# Fitting a nanobody to the UPF0235 protein WQQ_16460

How do you hold a surface where greasy side chains lie right beside acidic ones and exposed backbone? Covering the nonpolar parts can pay well, but each polar group buried along the way needs a partner. That was the problem posed by this site on the bacterial UPF0235 protein WQQ_16460. Every structure and binding effect I describe was computed, and none was measured.

The target sequence: MSATRLRLRVSPKASSNRLVGWHGEALKLRVTAAPERGKANDAVIGLLAEALDVPRQSITLVHGETAQDKIVEIAALDDGEIKRRITAWL

The starting nanobody: QVQLVESGGGLVQAGGSLRLSCAASGIVSSINRMGWYRQAPGKERELVAGIFRSIPNAYYADSVKGRFTISRDNAKNTVYLQMNSLKPEDTAVYYCAARLSSRDGKIYWGQGTQVTVSS

The two are predicted to dock like this:
């Protein structure tokens, strides 16, 4: 079972959790959570699970644990479906 | 365990406006997103607008973009649909819907409110 990788640009400590938009292949996000102790990463996974309508365990952070540029893997959705589900809300 | 009650439908002339309200009650903490669907006679029910519980992003069907606005008052567990520049093609029964966590995918429906737009 292949998983789809999605590049993210994440701004922590924002005023709201939100989907910002696509910049090339990267999805820009904002989260209110601080970056400390994985709080921003937990918020990113929660935001994506909500937006993509998938379980949180379907989403794994694979690169950029401490960086604004992150990569997640998303099980059970291909790239086209991920883009379709996200873009509807931008 | 979630109940949805719509209000605000009615008869209006083309070009007019209506504001629909949907109050949610019951175990509302599990609601992931809410939205408005509509169904015209002989047609399939279609998603018109949607809003997340936590994320401020909103969805609009192409046919209503720029004319309809969805909003949410979390303190009252209520969503609103402001419908401006109404057209006869907007005539339908409008249903409030709530989707719980993605695990079960269950959608709860209101009873619907009729919106009729006359020429």
């Amino acid at each position: 079972m292949s998983a789809t990788r999605l590049r993210l640009r994440v701004s922590p400590k924002a005023s709201s959790n939100r989907l910002v938009g696509w910049h090339g292949e990267a999805l820009k996000l904002r989260v209110t959570a601080a970056p400390e102790r994985g709080k921003a990463n937990d918020a990113v996974i929660g935001l994506l699970a909500e937006a993509l309508d998938v379980p949180r365990q379907s989403i794994t952070l694979v690169h950029g644990e401490t960086a604004q540029d992150k990569i997640v893997e998303i099980a059970a959705l291909d790239d086209g479906e991920i883009k379709r589900r996200i873009t509807a809300w931008l | 365990q979630v109940q949805l009650v719509e209000s605000g439908g009615g008869l209006v002339q083309a070009g007019g406006s209506l504001r629909l309200s949907c109050a949610a009650s019951g175990i509302v903490s599990s609601i992931n997103r809410m939205g408005w669907y509509r169904q015209a006679p002989g047609k399939e029910r279609e998603l018109v607008a949607g809003i997340f519980r936590s994320i401020p992003n909103a969805y609009y069907a192409d046919s209503v973009k720029g004319r309809f606005t969805i909003s949410r008052d979390n303190a009252k567990n209520t969503v609103y649909l402001q419908m401006n520049s109404l057209k006869p093609e907007d005539t339908a029964v409008y249903y409030c819907a709530a989707r719980l966590s993605s695990r079960d995918g269950k959608i709860y429906w209101g009873q619907g409110t009729q919106v009729t737009v006359s020429s």

Numbering runs sequentially along each chain, with no antibody scheme. I label the target's residues as such, and the rest belong to the nanobody.

At the start, CDR2 made most of the contacts. F52, I55, N57 and Y59 covered a patch including target L19, L47, A51 and W89. From CDR1, R33 hydrogen-bonded to the backbone of target E50, and from CDR3, R99 formed a salt bridge with target D53. In each round, a script made substitutions in the incumbent, the best design so far.

## Round 1: N32->K

Benchmarked against the incumbent, N32->K ranked far lower for predicted binding. N32, in CDR1, had only grazed target E50. A lysine might have paired with that glutamate, but the variant could not be placed reliably on the target, so nearby opposite charge was apparently not enough.

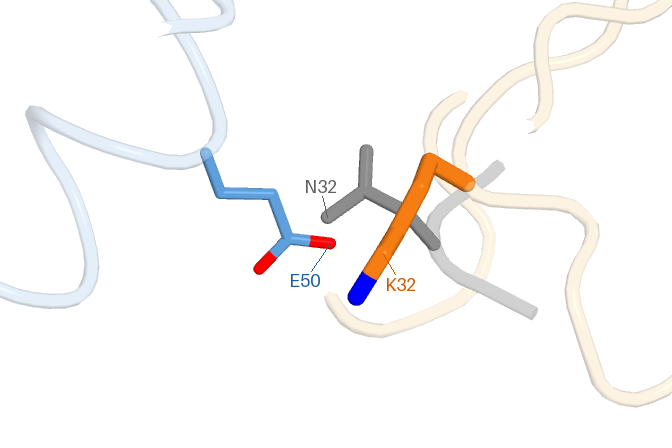
N32->K beside target E50, with the old side chain gray, the new one orange and target residues blue. These views use one predicted model apiece and draw its polar contacts as dashes; the description keeps to bonds found in a majority of the models.

## Round 2: S54->A, I55->V, Y59->K

With S54->A, I55->V and Y59->K, the complex was likely much looser than the incumbent's. S54 had made a backbone hydrogen bond to target E50, I55 had rested against target L47 and E50, and Y59 against target A88 and W89. No dependable arrangement emerged, and the three effects could not be separated.

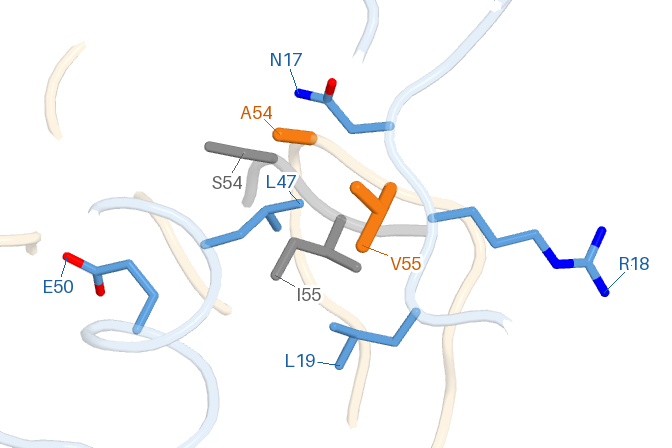
I55->V and S54->A near target L19, L47 and E50.

## Round 3: N32->E

According to the prediction, N32->E made the nanobody much worse at holding the target, with no settled binding geometry. Repulsion from target E50 is tempting to blame, but lysine had fared badly too. A long, charged side chain of either sign may have been awkward here.

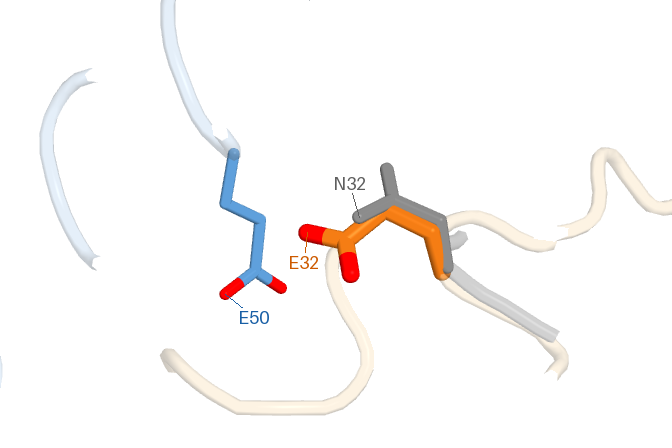
N32->E beside target E50.

## Round 4: R33->H

R33->H appeared very detrimental to predicted binding, and the placement became uncertain. Histidine is shorter than arginine and usually neutral, so it probably could not reproduce the hydrogen bond to the backbone of target E50.

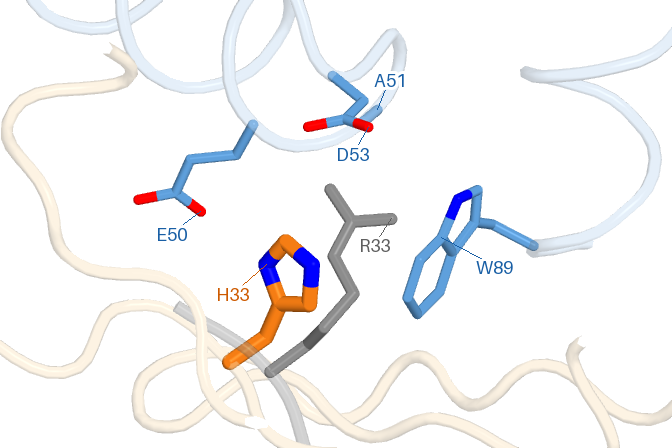
R33->H with target E50, A51, D53 and W89.

## Round 5: N32->K, G50->D, F52->A, S54->H

The variant with N32->K, G50->D, F52->A and S54->H ranked far below the incumbent in predicted binding and gave no trustworthy complex. Alanine removed the ring that had covered target E50, A51 and W89, while aspartate put a charge near that tryptophan. However, N32->K had already been costly alone.

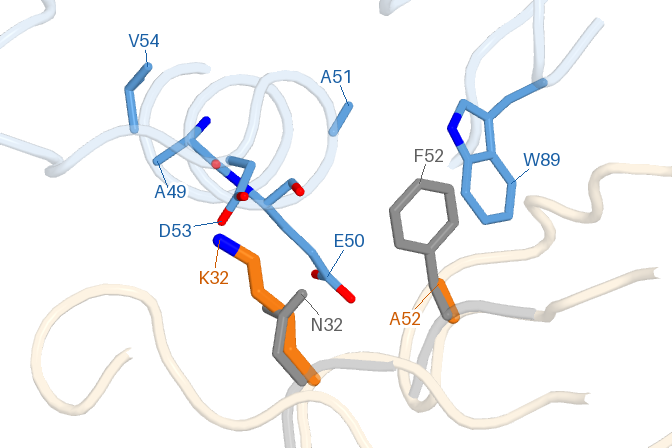
F52->A and N32->K near target E50, A51 and W89.

## Round 6: G50->A

The complex bearing G50->A was likely far looser, and its geometry was unresolved. G50, in CDR2, had only brushed target W89, which hardly explains such a loss. Perhaps there was no room for even a methyl group.

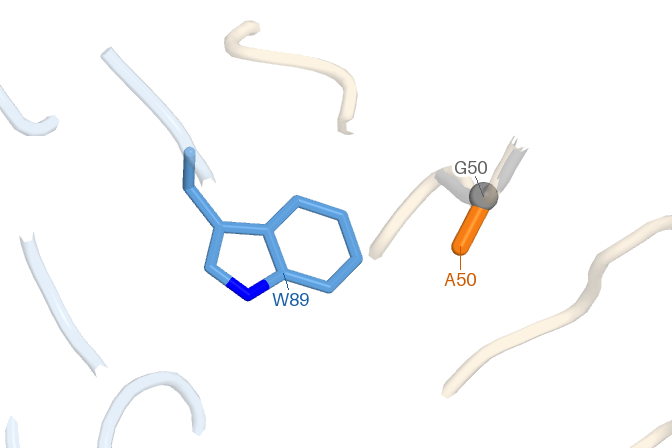
G50->A beside target W89.

## Round 7: I55->V

By the prediction, I55->V alone left the nanobody much less able to hold the target, with no convincing fit. Valine is one carbon shorter than isoleucine and may have fallen short of target L47 and E50. This substitution could have accounted for round 2 by itself.

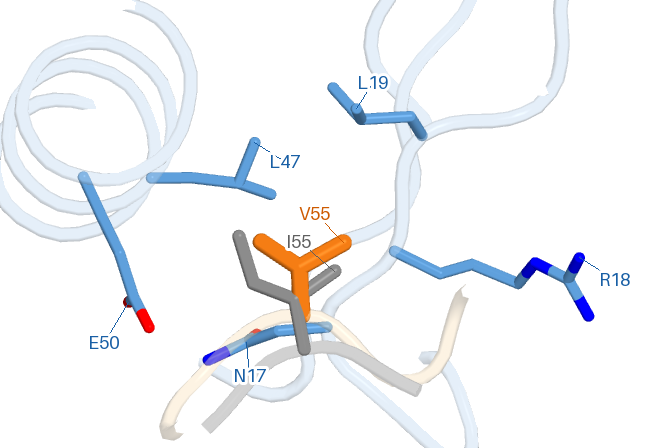
I55->V with target L19, L47 and E50.

## Round 8: F52->I, Y59->W, R99->L, S102->N

Together, F52->I, Y59->W, R99->L and S102->N appeared very harmful to modelled binding. They reshaped two side chains lying against target W89 and two touching target D53. Leucine could not keep R99's salt bridge, but without a reliable structure I could not single out a cause.

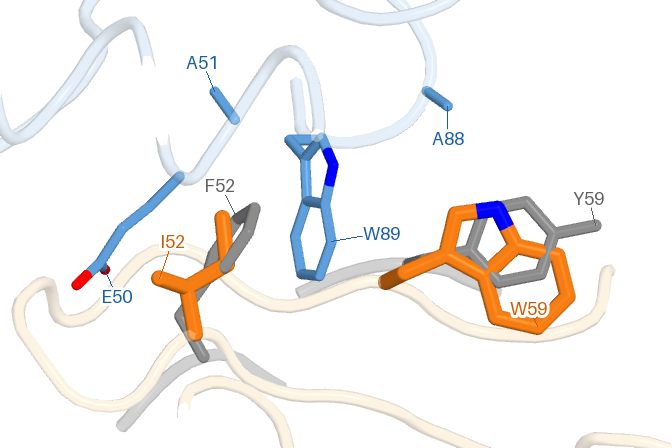
F52->I and Y59->W with target E50, A51, A88 and W89.

## Round 9: N32->R, F52->R, I55->H, R99->Y

Against the incumbent, N32->R, F52->R, I55->H and R99->Y ranked far lower for predicted binding, and no clear docking emerged. Polar groups replaced the hydrophobic side chains facing target W89 and L47, and the charge paired with target D53 was gone. Any of these could have contributed.

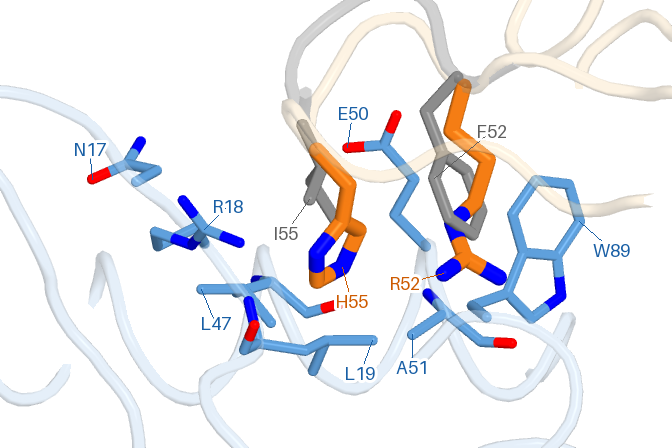
F52->R and I55->H near target L47, E50, A51 and W89.

## Round 10: Y59->T

With Y59->T, the complex was likely much looser, although this time the contacts could be read. Threonine still touched target W89 and hydrogen-bonded to the backbone of target A88, where tyrosine had simply rested. Elsewhere, I55 gained target N17, but both S54 and I55 lost contacts with target E50. The new hydrogen bond apparently did not repay the lost ring and the shifted loop.

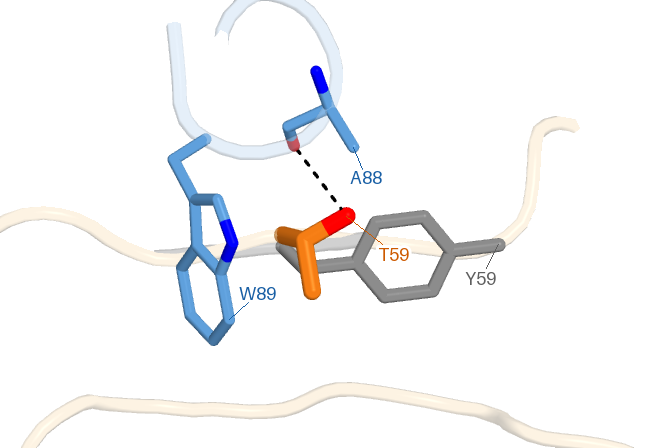
Y59->T with target A88 and W89.

## Round 11: N32->T, I55->L, I107->T

According to the prediction, N32->T, I55->L and I107->T made the nanobody better at holding the target, and this became the incumbent. The compact T32 settled against target E50. L55 kept target L47 and exchanged target E50 for target N17, R18 and L19. The backbone of S54 gained a hydrogen bond to target N17, which P56 now touched too.

Leucine branches farther from the backbone than isoleucine, which may have let it spread across this patch. Position 107 made no lasting target contact before or after. Still, no variant isolated any of the three substitutions.

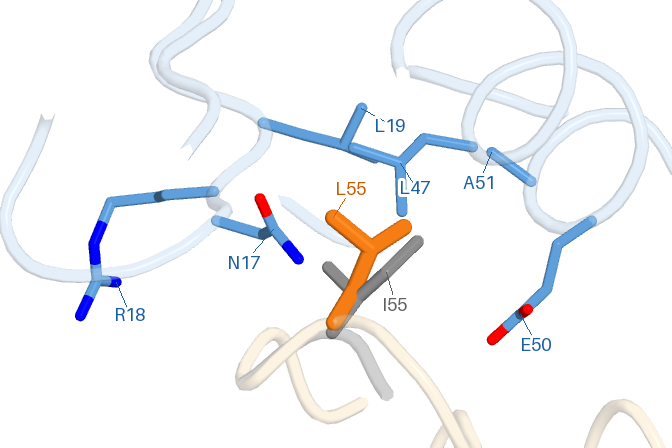
I55->L with target N17, R18, L19 and L47.

## Round 12: I51->G

I51->G appeared strongly detrimental to predicted binding, leaving the complex ill defined. I51 had scarcely met target W89, so direct contact explains little. Its side chain may have braced CDR2 from within.

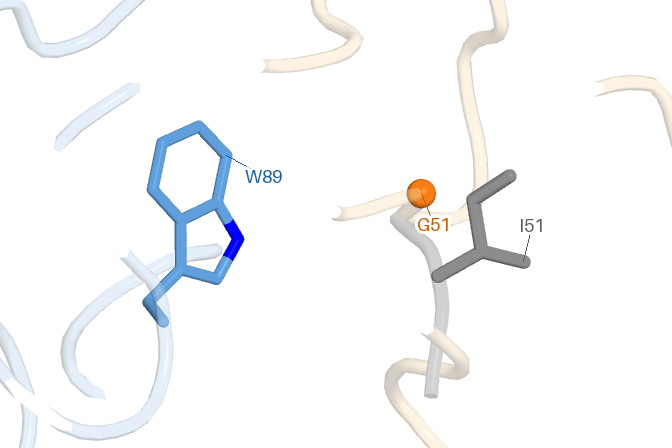
I51->G near target W89.

## Round 13: R53->K, N57->S, Y59->F

The variant with R53->K, N57->S and Y59->F ranked far beneath the incumbent for predicted binding and could not be positioned with confidence. R53 had bonded to target E50 through its backbone. N57 had bridged the backbones of target L19 and W89, a span that serine may be too short for. Y59 lost only its hydroxyl, but the individual costs stayed unknown.

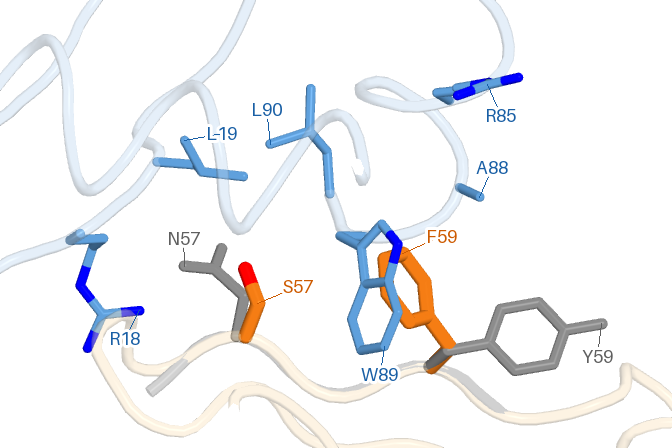
N57->S and Y59->F near target L19, A88 and W89.

## Round 14: L55->K, Y59->S, R103->Q

The complex carrying L55->K, Y59->S and R103->Q was likely much looser, with no dependable geometry. Lysine brought a charge toward target L19 and L47, and serine removed the ring beside target W89. Both seemed likelier causes than replacing R103, which had only skimmed target Q57.

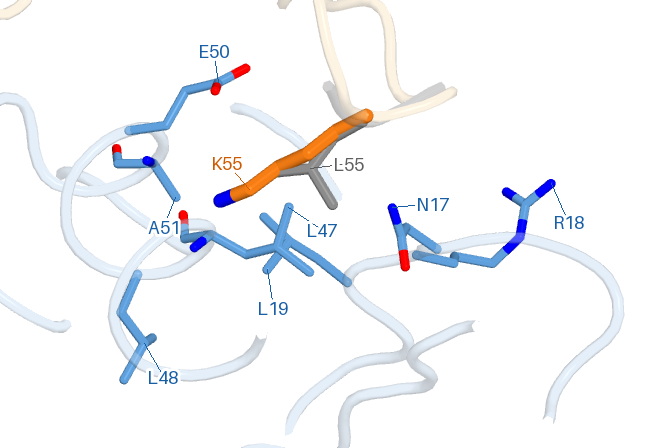
L55->K with target N17, R18, L19 and L47.

## Round 15: R33->M, I51->T, S54->A, A58->P

As modelled, R33->M, I51->T, S54->A and A58->P made the nanobody far worse at holding the target, and its placement was unclear. By now R33 hydrogen-bonded to the backbones of target E50 and A51, and the S54 side chain to target E50. Methionine and alanine side chains cannot donate those bonds. The other two substitutions, at the fringe of target W89, may have disturbed the loop.

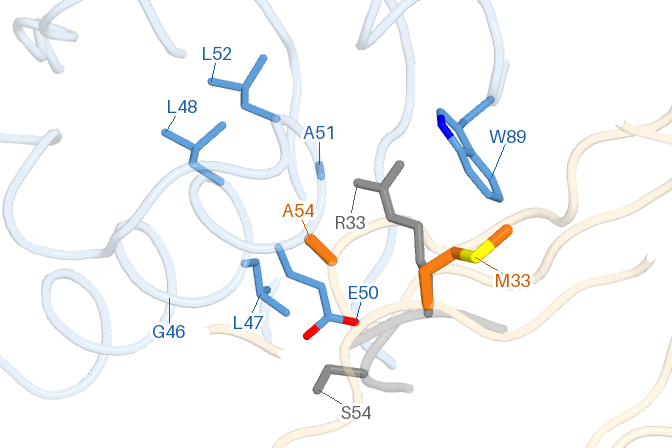
R33->M and S54->A near target E50, A51 and W89.

## Round 16: R53->W, P56->E, N57->E

R53->W, P56->E and N57->E appeared highly damaging to predicted binding, and no credible complex formed in the model. Tryptophan added bulk near target E50, and glutamate replaced the proline against target N17 and R18. At position 57, a carboxylate could not donate hydrogen bonds to backbone as the amide could, which offered one possible explanation.

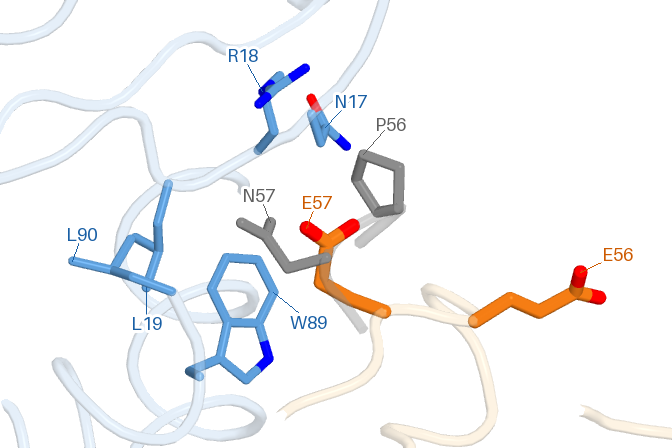
N57->E and P56->E with target N17, R18, L19 and W89.

## Round 17: P56->V

Benchmarked against the incumbent, P56->V ranked higher for predicted binding and was carried forward. Proline had leaned on target N17 and R18. Valine kept target R18, reached target S16 and formed a backbone-to-backbone hydrogen bond with target N17. Proline lacks a backbone NH, so restoring one plausibly allowed this pairing. Meanwhile, L55 gained contact with target A51 and a backbone hydrogen bond to target E50, while Y59 lost target A88.

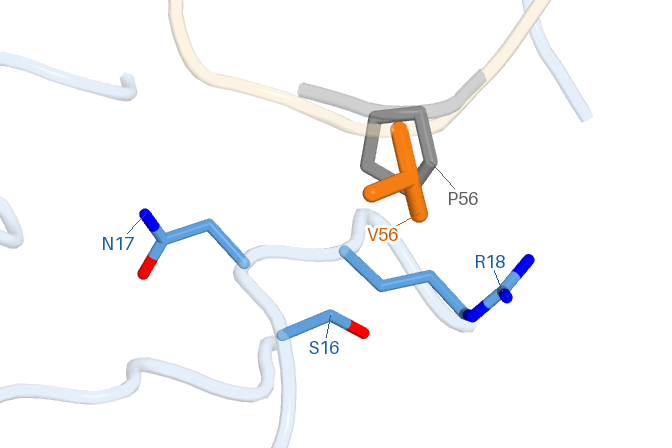
P56->V with target S16, N17 and R18.

## Round 18: G50->R, I51->T, Y59->F

With G50->R, I51->T and Y59->F, the complex was likely far looser and had no reliable arrangement. All three positions lay near target W89. Since even alanine had been poorly tolerated at position 50, arginine was a natural suspect, though it was not tested alone.

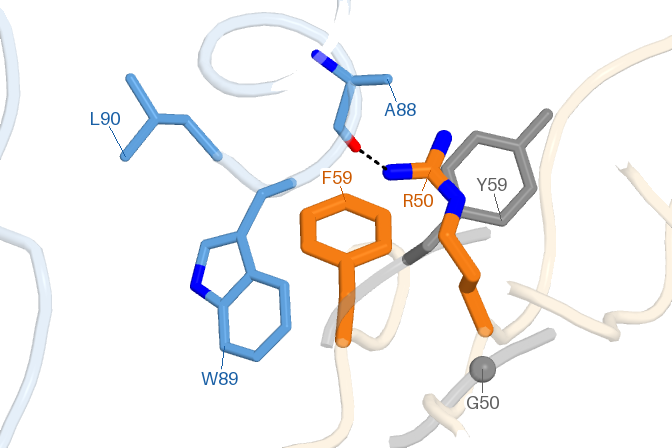
Y59->F and G50->R with target A88, W89 and L90.

## Round 19: F52->L, A58->T, L100->T, S102->G

According to the prediction, F52->L, A58->T, L100->T and S102->G improved the nanobody's hold on the target, giving a new incumbent. L52 kept target E50 and W89 but gave up target A51, so an aromatic ring was apparently dispensable there. T58 lightly touched target A88 and W89, and Y59 regained target A88.

L55 lost its backbone bond to target E50, and V56 lost target S16. Positions 100 and 102 had no persistent target contact in either design. These mixed changes did not clearly explain the gain.

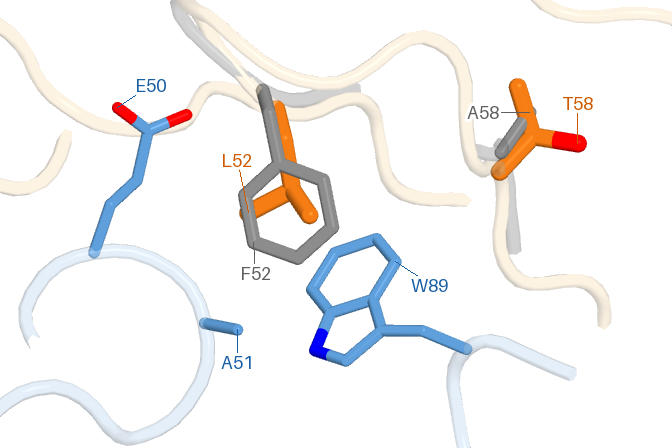
F52->L and A58->T with target E50, A51 and W89.

## What this target asked of a binder

The best design overall combined the substitutions of rounds 11, 17 and 19. It ranked far above the start for predicted binding, with a confidently modelled interface.

Its sequence: QVQLVESGGGLVQAGGSLRLSCAASGIVSSITRMGWYRQAPGKERELVAGILRSLVNTYYADSVKGRFTISRDNAKNTVYLQMNSLKPEDTAVYYCAARTSGRDGKTYWGQGTQVTVSS

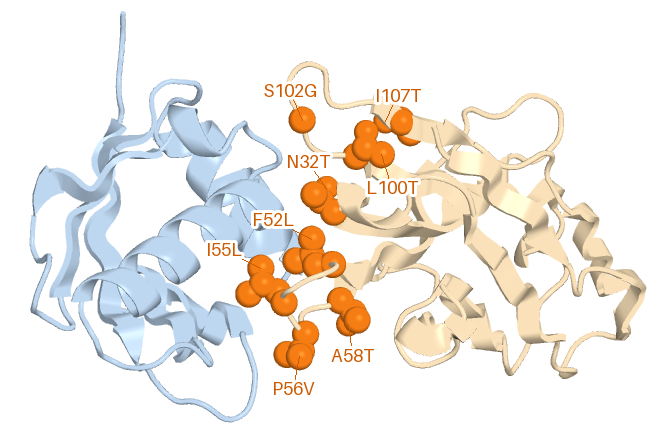
The whole final complex, with the target pale blue, the nanobody pale orange and side chains that differ from the start as orange spheres.

The predictions favored an interface carried by CDR2. Its nonpolar part used leucine at 52 against target E50 and W89, leucine at 55 across target N17, R18, L19 and L47, and tyrosine at 59 against target A88 and W89.

They also favored hydrogen bonds involving backbone. Valine at 56 paired with target N17, and asparagine at 57 bridged target L19 and W89. Serine at 54 linked target N17 and E50, and the backbone of R53 also held target E50. On either side, arginine at 33 bonded to the backbones of target E50 and A51, and arginine at 99 paired with target D53. Several of these residues were only ever changed in groups, so their individual importance remained an inference.

Finally, the predictions favored keeping glycine at 50, isoleucine at 51 and a compact, neutral residue at 32. They argued against long charged side chains at 32, smaller ones at 33, 55 or 59, and proline at 56, where a free backbone NH seemed to serve better.